The target is a DUF3016 domain-containing protein from Burkholderia.

Target sequence: MATSATMEPGDGQAGMLTYRDLCEAQARSEERAIASGREIRRQLPLFVEGYADFIDAPRSTYEADDGSLREHVRLVQVLSAAPPREASMRGGGAGEAVGLDEHGMVWFELELALRIDGGAGGTSIHRFRIGMKLVRDRIFVFFPRSRKTISAERSRDAYDYGEAYLEINRAVLESMESGFPLWSRQ

Starting binder: MEEYSDEELERMVKKLREKFGLDVEDIEEILENSPGFLLILVGEFDRPLTDRDIERLREIARRYR

The predicted pose of the binder on its target:
């Protein structure tokens, strides 16, 4: 048996892997997961700010019911995972440490506050749980409620999230018409 | 576990290429790292991919190189 970590998919017969080969493969897999999670987390504020720009949201803050000052479009949180539904039993892998789910997705919540008549007519809060996954030069943006996935391809140093932003708008409009609850969804 | 038919697998690859513009390398990376995500992208199928299905999908995808 002669498989080594540098002798990947081979043209040769896959022989028995050594313990060292398995450890090296594991370390490489963990390094990729860490890099993926880091890049996605770097993209989250850019995604949210880009949506604010896309709809020309006010740049000022407003006073929320709890007295805090908030932006009209904001990143509420980055979720470590959905509520438990058979989390991986591998224990604490690198992907889990950076908040990747079993599919390599990072989950987050985006909030849009629509203020009617500058707030005199009330403030409608729309929250969306959104998933992101990096595959090579693409980020997939997943909308669990509509079950739609939008791809954004990288061009140089940026991703074009325009279609994902259109999907957010579509979801907001649907929420208004259905009378759908304005609190966060699972 | 039941395997997918050749027609079903061809349809999966076709949808990935046509709807998402994925090339062979994209599809191979998904199959290597998160084959369940492939089913999420396609959206038509609920049954998990077997190891044999995954290899067959690689073969189909490579036809389009």
């Amino acid at each position: 048996m002669a498989t080594s970590a540098t002798m990947e998919p081979g043209d040769g017969q896959a022989g028995m892997l050594t313990y060292r080969d398995l450890c090296e493969a594991q370390a490489r897999s963990e390094e990729r997961a860490i890099a993926s999670g880091r890049e996605i987390r770097r993209q989250l504020p850019l995604f949210v700010e880009g949506y604010a720009d896309f709809i020309d949201a006010p740049r000022s803050t407003y006073e929320a019911d709890d007295g805090s000052l908030r932006e009209h479009v904001r990143l509420v949180q980055v979720l470590s995972a959905a509520p438990p539904r058979e989390a991986s039993m591998r224990g604490g892998g690198a992907g889990e440490a950076v908040g990747l789910d079993e599919h390599g997705m990072v989950w987050f919540e985006l909030e849009l506050a629509l203020r009617i008549d500058g707030g005199a007519g009330g403030t409608s809060i729309h929250r969306f749980r959104i998933g992101m996954k990096l595959v090579r030069d693409r980020i997939f943006v997943f909308f669990p409620r509509s079950r739609k996935t939008i791809s954004a391809e990288r061009s140089r140093d940026a991703y074009d999230y325009g279609e994902a932003y259109l999907e957010i708008n579509r979801a907001v409009l649907e929420s208004m018409e259905s009378g759908f609850p304005l609190w966060s969804r699972q | 576990m039941e395997e997918y038919s050749d027609e079903e697998l061809e349809r999966m690859v076709k949808k990935l290429r046509e709807k998402f513009g994925l090339d062979v390398e994209d599809i191979e990376e998904i199959l290597e790292n998160s084959p369940g995500f492939l089913l999420i992208l396609v959206g038509e199928f609920d049954r998990p991919l077997t190891d044999r299905d995954i290899e067959r999908l690689r073969e189909i995808a490579r036809r389009y190189r």

Every structure and binding effect described here comes from computation, not measurement.

What does F20Y do? The binder's Phe20, in helix 1, rests against the target's Phe140 and Thr149, and its backbone hydrogen-bonds to target Arg138.

Prediction: Binding is essentially unchanged, and the starting design remains the current lead. Tyr20 keeps the same contacts, so its hydroxyl seems to add little.

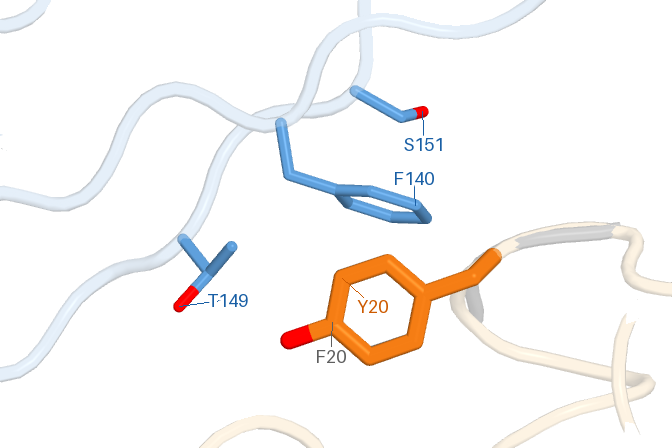
F20Y near target Phe140, Thr149 and Ser151, with the old side chain gray, the new one orange and target residues blue. Dashes in these pictures mark polar contacts in a single prediction; the text follows the consensus of the predictions, so the two can differ.

How does N33D fare? Asn33, in binder helix 2, has no steady contact with the target.

Prediction: The effect is positive, and this candidate becomes the current lead. Asp33 forms a salt bridge with target Lys133, which loses its hydrogen bond to binder Ser34. Pairing opposite charges probably outweighs that loss.

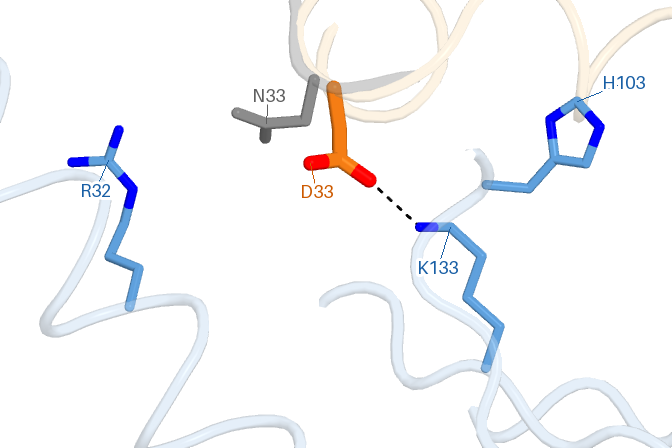
N33D with target Arg32, His103 and Lys133.

What about F20Y, A61S and R62E together? Phe20 touches the target's Arg138, Phe140 and Thr149, while Ala61 and Arg62, in helix 4, make no lasting target contact.

Prediction: This candidate is expected to bind more tightly, and all three swaps carry forward. Tyr20 repeats the old contacts, and Ser61 and Glu62 add none. The contacts do not explain the gain, and no single swap can take credit.

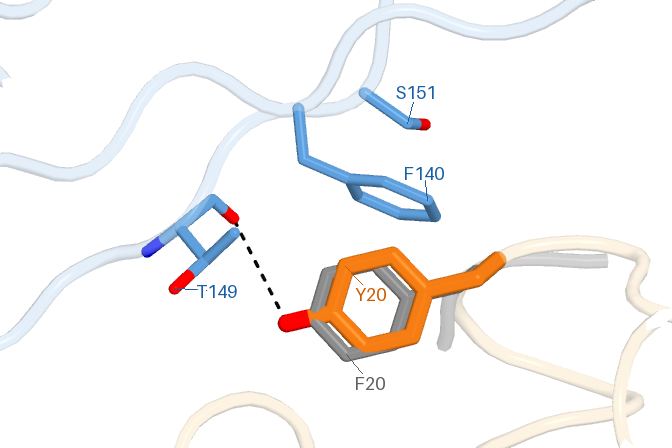
F20Y beside target Phe140, Thr149 and Ser151.

What happens with S34N? Ser34, in the binder loop after helix 2, leans on target His103 and hydrogen-bonds to it.

Prediction: The effect is strongly negative, so Ser34 stays. Asn34 still touches His103, but its hydrogen bond goes to the backbone of target Glu102. That shift does not obviously account for so large a drop.

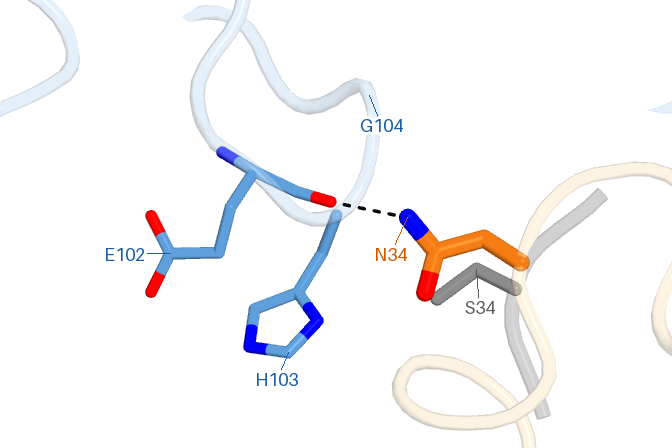
S34N with target Glu102, His103 and Gly104.

Does L38I matter? Leu38, in binder helix 3, has no steady target contact.

Prediction: The swap is expected to help, and it joins the current lead. Ile38 makes no steady contact either, but binder Ser34 regains its hydrogen bond to target Lys133, and binder Phe45 now meets target Phe142. Branching closer to the backbone may subtly change how the helix sits.

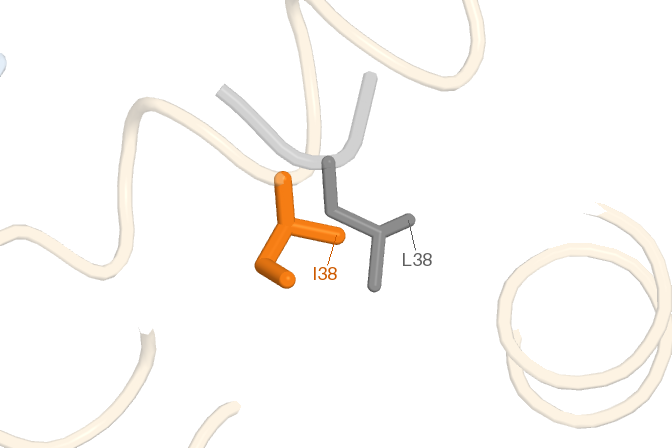
L38I, with no target residue close enough to draw.

How does D26V play out? Asp26, in helix 2, forms salt bridges with the target's Arg136 and Arg138, though it also lies near the like-charged target Asp137.

Prediction: Expected binding is far weaker, and the swap is dropped. The model cannot place this binder reliably. Valine has no charge to offer the two arginines, which likely removes an anchor.

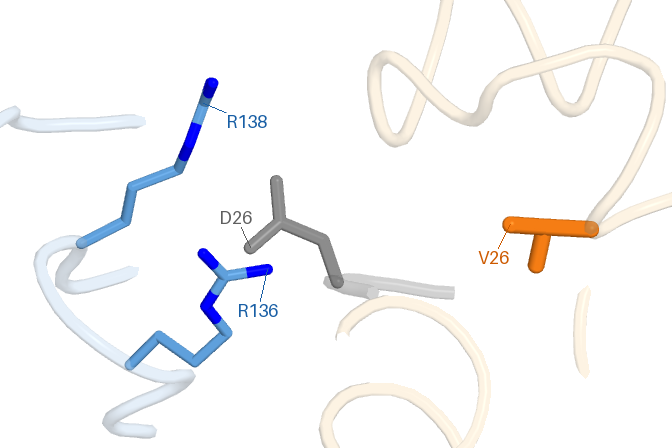
D26V laid onto the earlier design's pose, with target Arg136 and Arg138.

What does D23S change? Asp23, in the loop after helix 1, makes a salt bridge with target Arg136.

Prediction: The effect is neutral, and the current lead stands. Ser23 only grazes Arg136, binder Glu25 now rests against it, and binder Phe45 loses touch with target Phe142 and Arg147. This bridge looks dispensable, perhaps because Asp26 also pairs with Arg136.

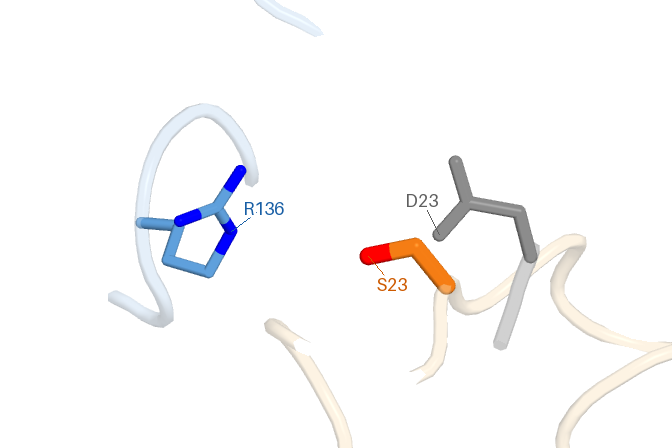
D23S with target Arg136.

What comes of combining D26E, F37W and I40V? Asp26 bridges the two target arginines. In helix 3, Phe37 nestles among the target's His103, Met105, Lys133 and Phe140, and Ile40 touches target His103 and Phe142.

Prediction: The effect is sharply negative, and none of the swaps is kept. No dependable binding arrangement emerges. Each swap resizes an interface side chain, and this candidate cannot separate their effects.

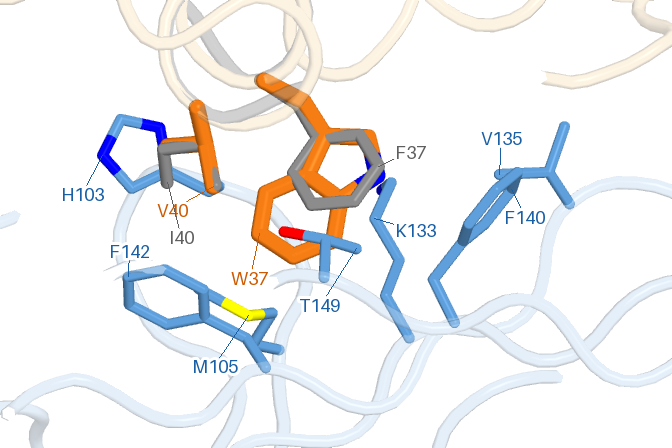
F37W and I40V laid onto the earlier design's pose, with target His103, Met105, Lys133, Val135, Phe140, Phe142 and Thr149.

And F37M with F45Y and E55R? Phe37 sits in its four-residue pocket, loop residue Phe45 lies against target Phe142 and Arg147, and Glu55, in helix 4, has no steady target contact.

Prediction: This trio is expected to hurt badly and is set aside. The binder's position becomes uncertain. Losing the ring at 37 is a plausible cause, but the other swaps could contribute.

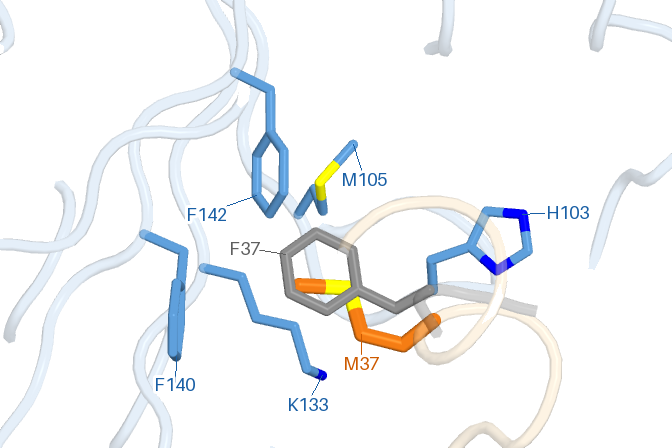
F37M among target His103, Met105, Lys133, Phe140 and Phe142.

Where does D26K lead? It reverses the charge of the aspartate that pairs with target Arg136 and Arg138.

Prediction: The candidate is expected to bind much more weakly, so Asp26 stays. No reliable complex is found. Like valine, lysine gives up both salt bridges, and it probably repels the arginines too.

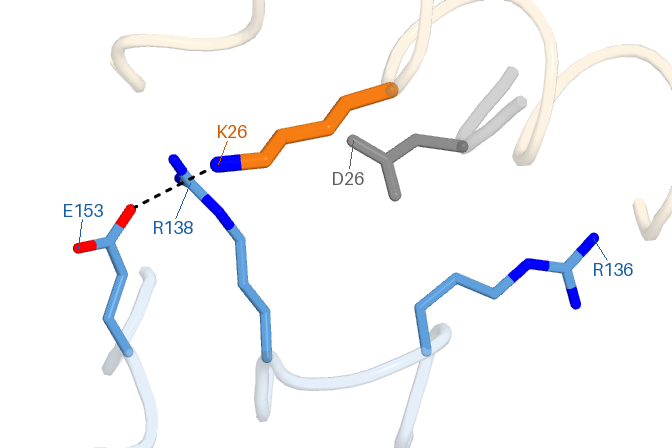
D26K with target Arg136, Arg138 and Glu153.

What does F37W do alone? It enlarges the ring that touches the target's His103, Met105, Lys133 and Phe140.

Prediction: The effect is heavily negative, and the swap is discarded. The binder has no well-defined placement, suggesting that tryptophan's double ring fits this pocket poorly. This swap alone could account for the loss seen when it came with D26E and I40V.

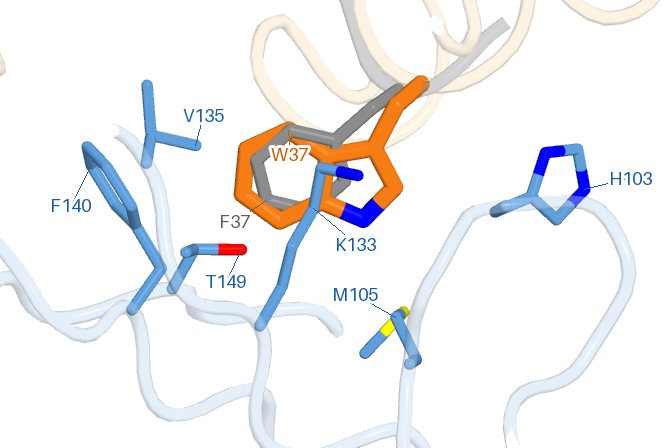
F37W among target His103, Met105, Lys133, Val135, Phe140 and Thr149.

How about F37Y? This adds one hydroxyl to the same ring in the same pocket.

Prediction: Expected binding falls steeply, and Phe37 stays. Again the model cannot settle on a complex. The pocket may lack room, or a hydrogen-bond partner, for the hydroxyl.

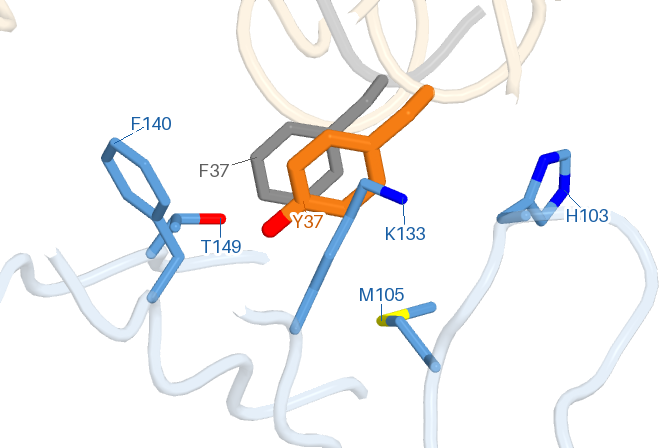
F37Y among target His103, Met105, Lys133, Phe140 and Thr149.

What follows from L22A, E25Q and E55M? Loop residue Leu22 lies against target Arg138 and Phe140. Glu25, in helix 2, just brushes target Arg136, and Glu55 has no steady target contact.

Prediction: The combination is expected to hurt greatly and is not adopted. Ala22 loses Phe140 and hardly reaches Arg138, Gln25 hydrogen-bonds to Arg136, and Met55 adds no contact. Binder Glu29 gains target Val135, while Phe45 loses its partners. Lost leucine packing is a likely culprit, though it is not tested alone.

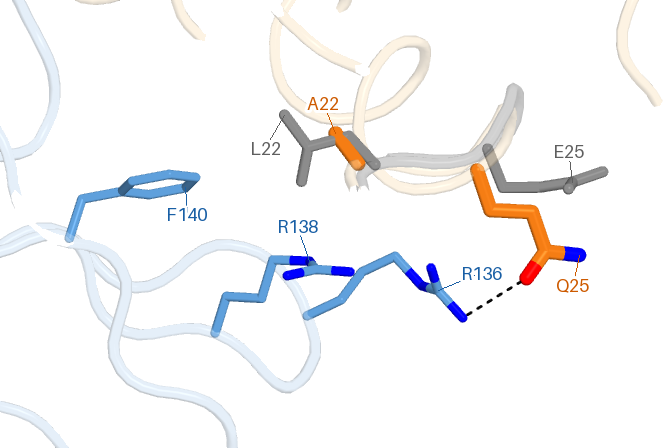
L22A and E25Q with target Arg136, Arg138 and Phe140.

What is the effect of F45Y alone? Binder Phe45 rests on target Phe142 and Arg147.

Prediction: The candidate is expected to bind more weakly, so Phe45 stays. Tyr45 holds neither contact. The hydroxyl may disfavor that arrangement, but the explanation is incomplete, since D23S loses the same contacts at no clear cost.

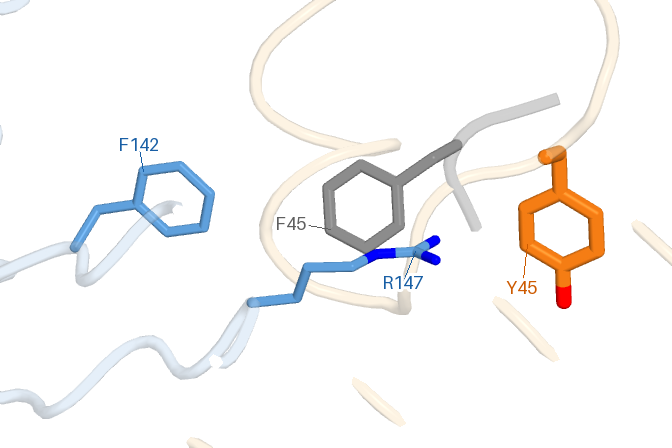
F45Y with target Phe142 and Arg147.

How does S34N fare in the current lead? Here Ser34 leans on target His103 and hydrogen-bonds to both its backbone and target Lys133.

Prediction: The effect is positive, and the swap carries forward. Asn34 hydrogen-bonds to the backbone of target Glu102 while keeping Lys133 and the packing on His103. Binder Glu25 gains contact with target Arg136, and Phe45 loses its contacts. Only L38I separates this candidate from the earlier S34N one, so Ile38 may position the loop for the longer amide to reach both partners.

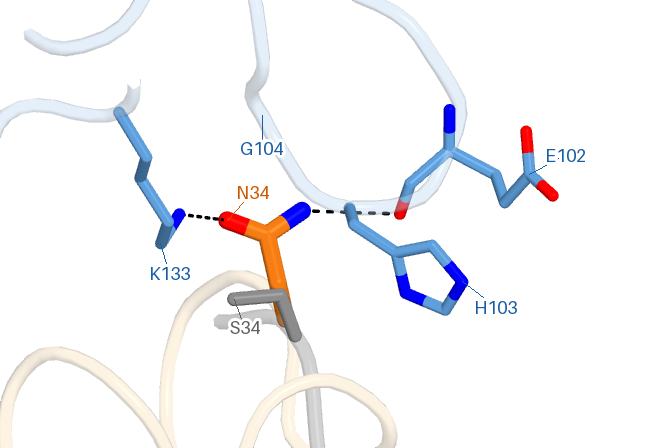
S34N with target Glu102, His103, Gly104 and Lys133.

What does I40V do alone? Binder Ile40 touches target His103 and Phe142.

Prediction: Expected binding holds about level, and Ile40 stays. Val40 reaches both partners, so the extra carbon of isoleucine seems to matter little.

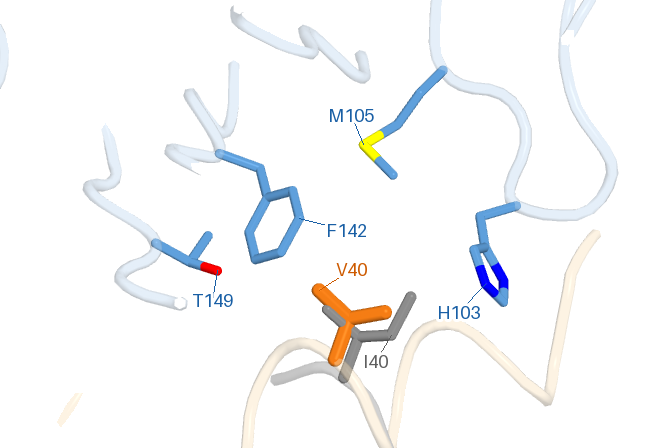
I40V with target His103, Met105, Phe142 and Thr149.

What happens with D33F? In the current lead, binder Asp33 forms its salt bridge with Arg32, on a target helix.

Prediction: The effect is strongly negative, and the current lead is unchanged. Phe33 lies against target Ser29 and Arg32, but its salt bridge is gone, as is the one from binder Glu32 to that arginine. Ring packing apparently cannot replace charge pairing here.

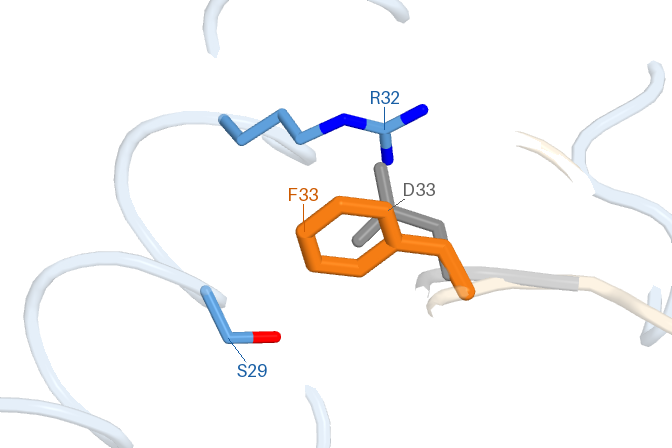
D33F with target Ser29 and Arg32.

How does F37M fare alone? It puts a flexible chain in place of the ring touching target His103, Met105, Lys133 and Phe140.

Prediction: This candidate is expected to bind far more weakly and is not kept. Its placement on the target is unresolved. Together with tryptophan and tyrosine, methionine suggests that the pocket needs phenylalanine's particular flat, nonpolar shape.

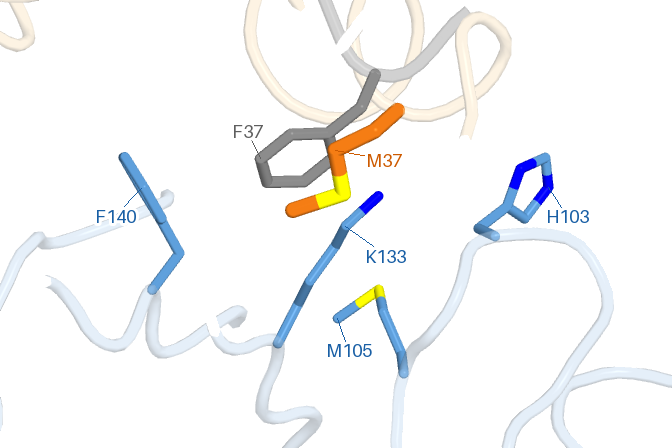
F37M among target His103, Met105, Lys133 and Phe140.

The best design overall carries F20Y, N33D, S34N, L38I, A61S and R62E. It is predicted to bind far more tightly than the start, with a confidently modelled interface.

Final binder: MEEYSDEELERMVKKLREKYGLDVEDIEEILEDNPGFILILVGEFDRPLTDRDIERLREISERYR

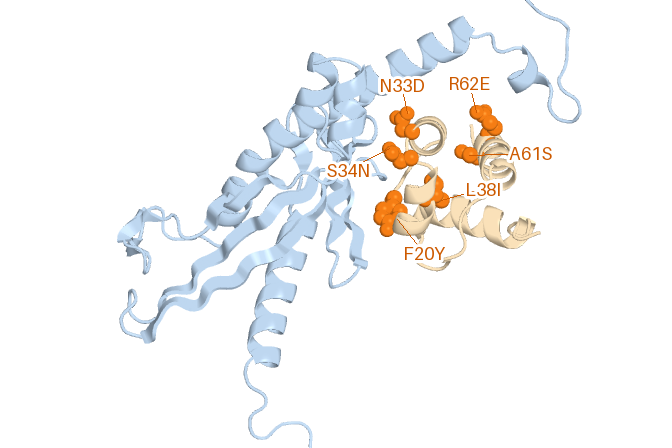
The final complex, with the target pale blue, the binder pale orange and side chains that differ from the start as orange spheres.

The predictions favor a nonpolar core flanked by acids. At its center is binder Phe37, against target His103, Met105, Lys133 and Phe140. Binder Tyr20, Leu22, Ile30, Ile40 and Leu41 extend the packing across the target's strands. Either phenylalanine or tyrosine serves at 20, and either isoleucine or valine at 40.

Among the acids, the predictions favor Asp26 facing target Arg136 and Arg138, and Asp33 near target Arg32 and Lys133, while Asp23 is replaceable. Isoleucine is favored at 38, and asparagine at 34 only alongside it. They argue against tryptophan, tyrosine or methionine at 37, valine or lysine at 26, phenylalanine at 33, tyrosine at 45 and, less certainly, shortening Leu22.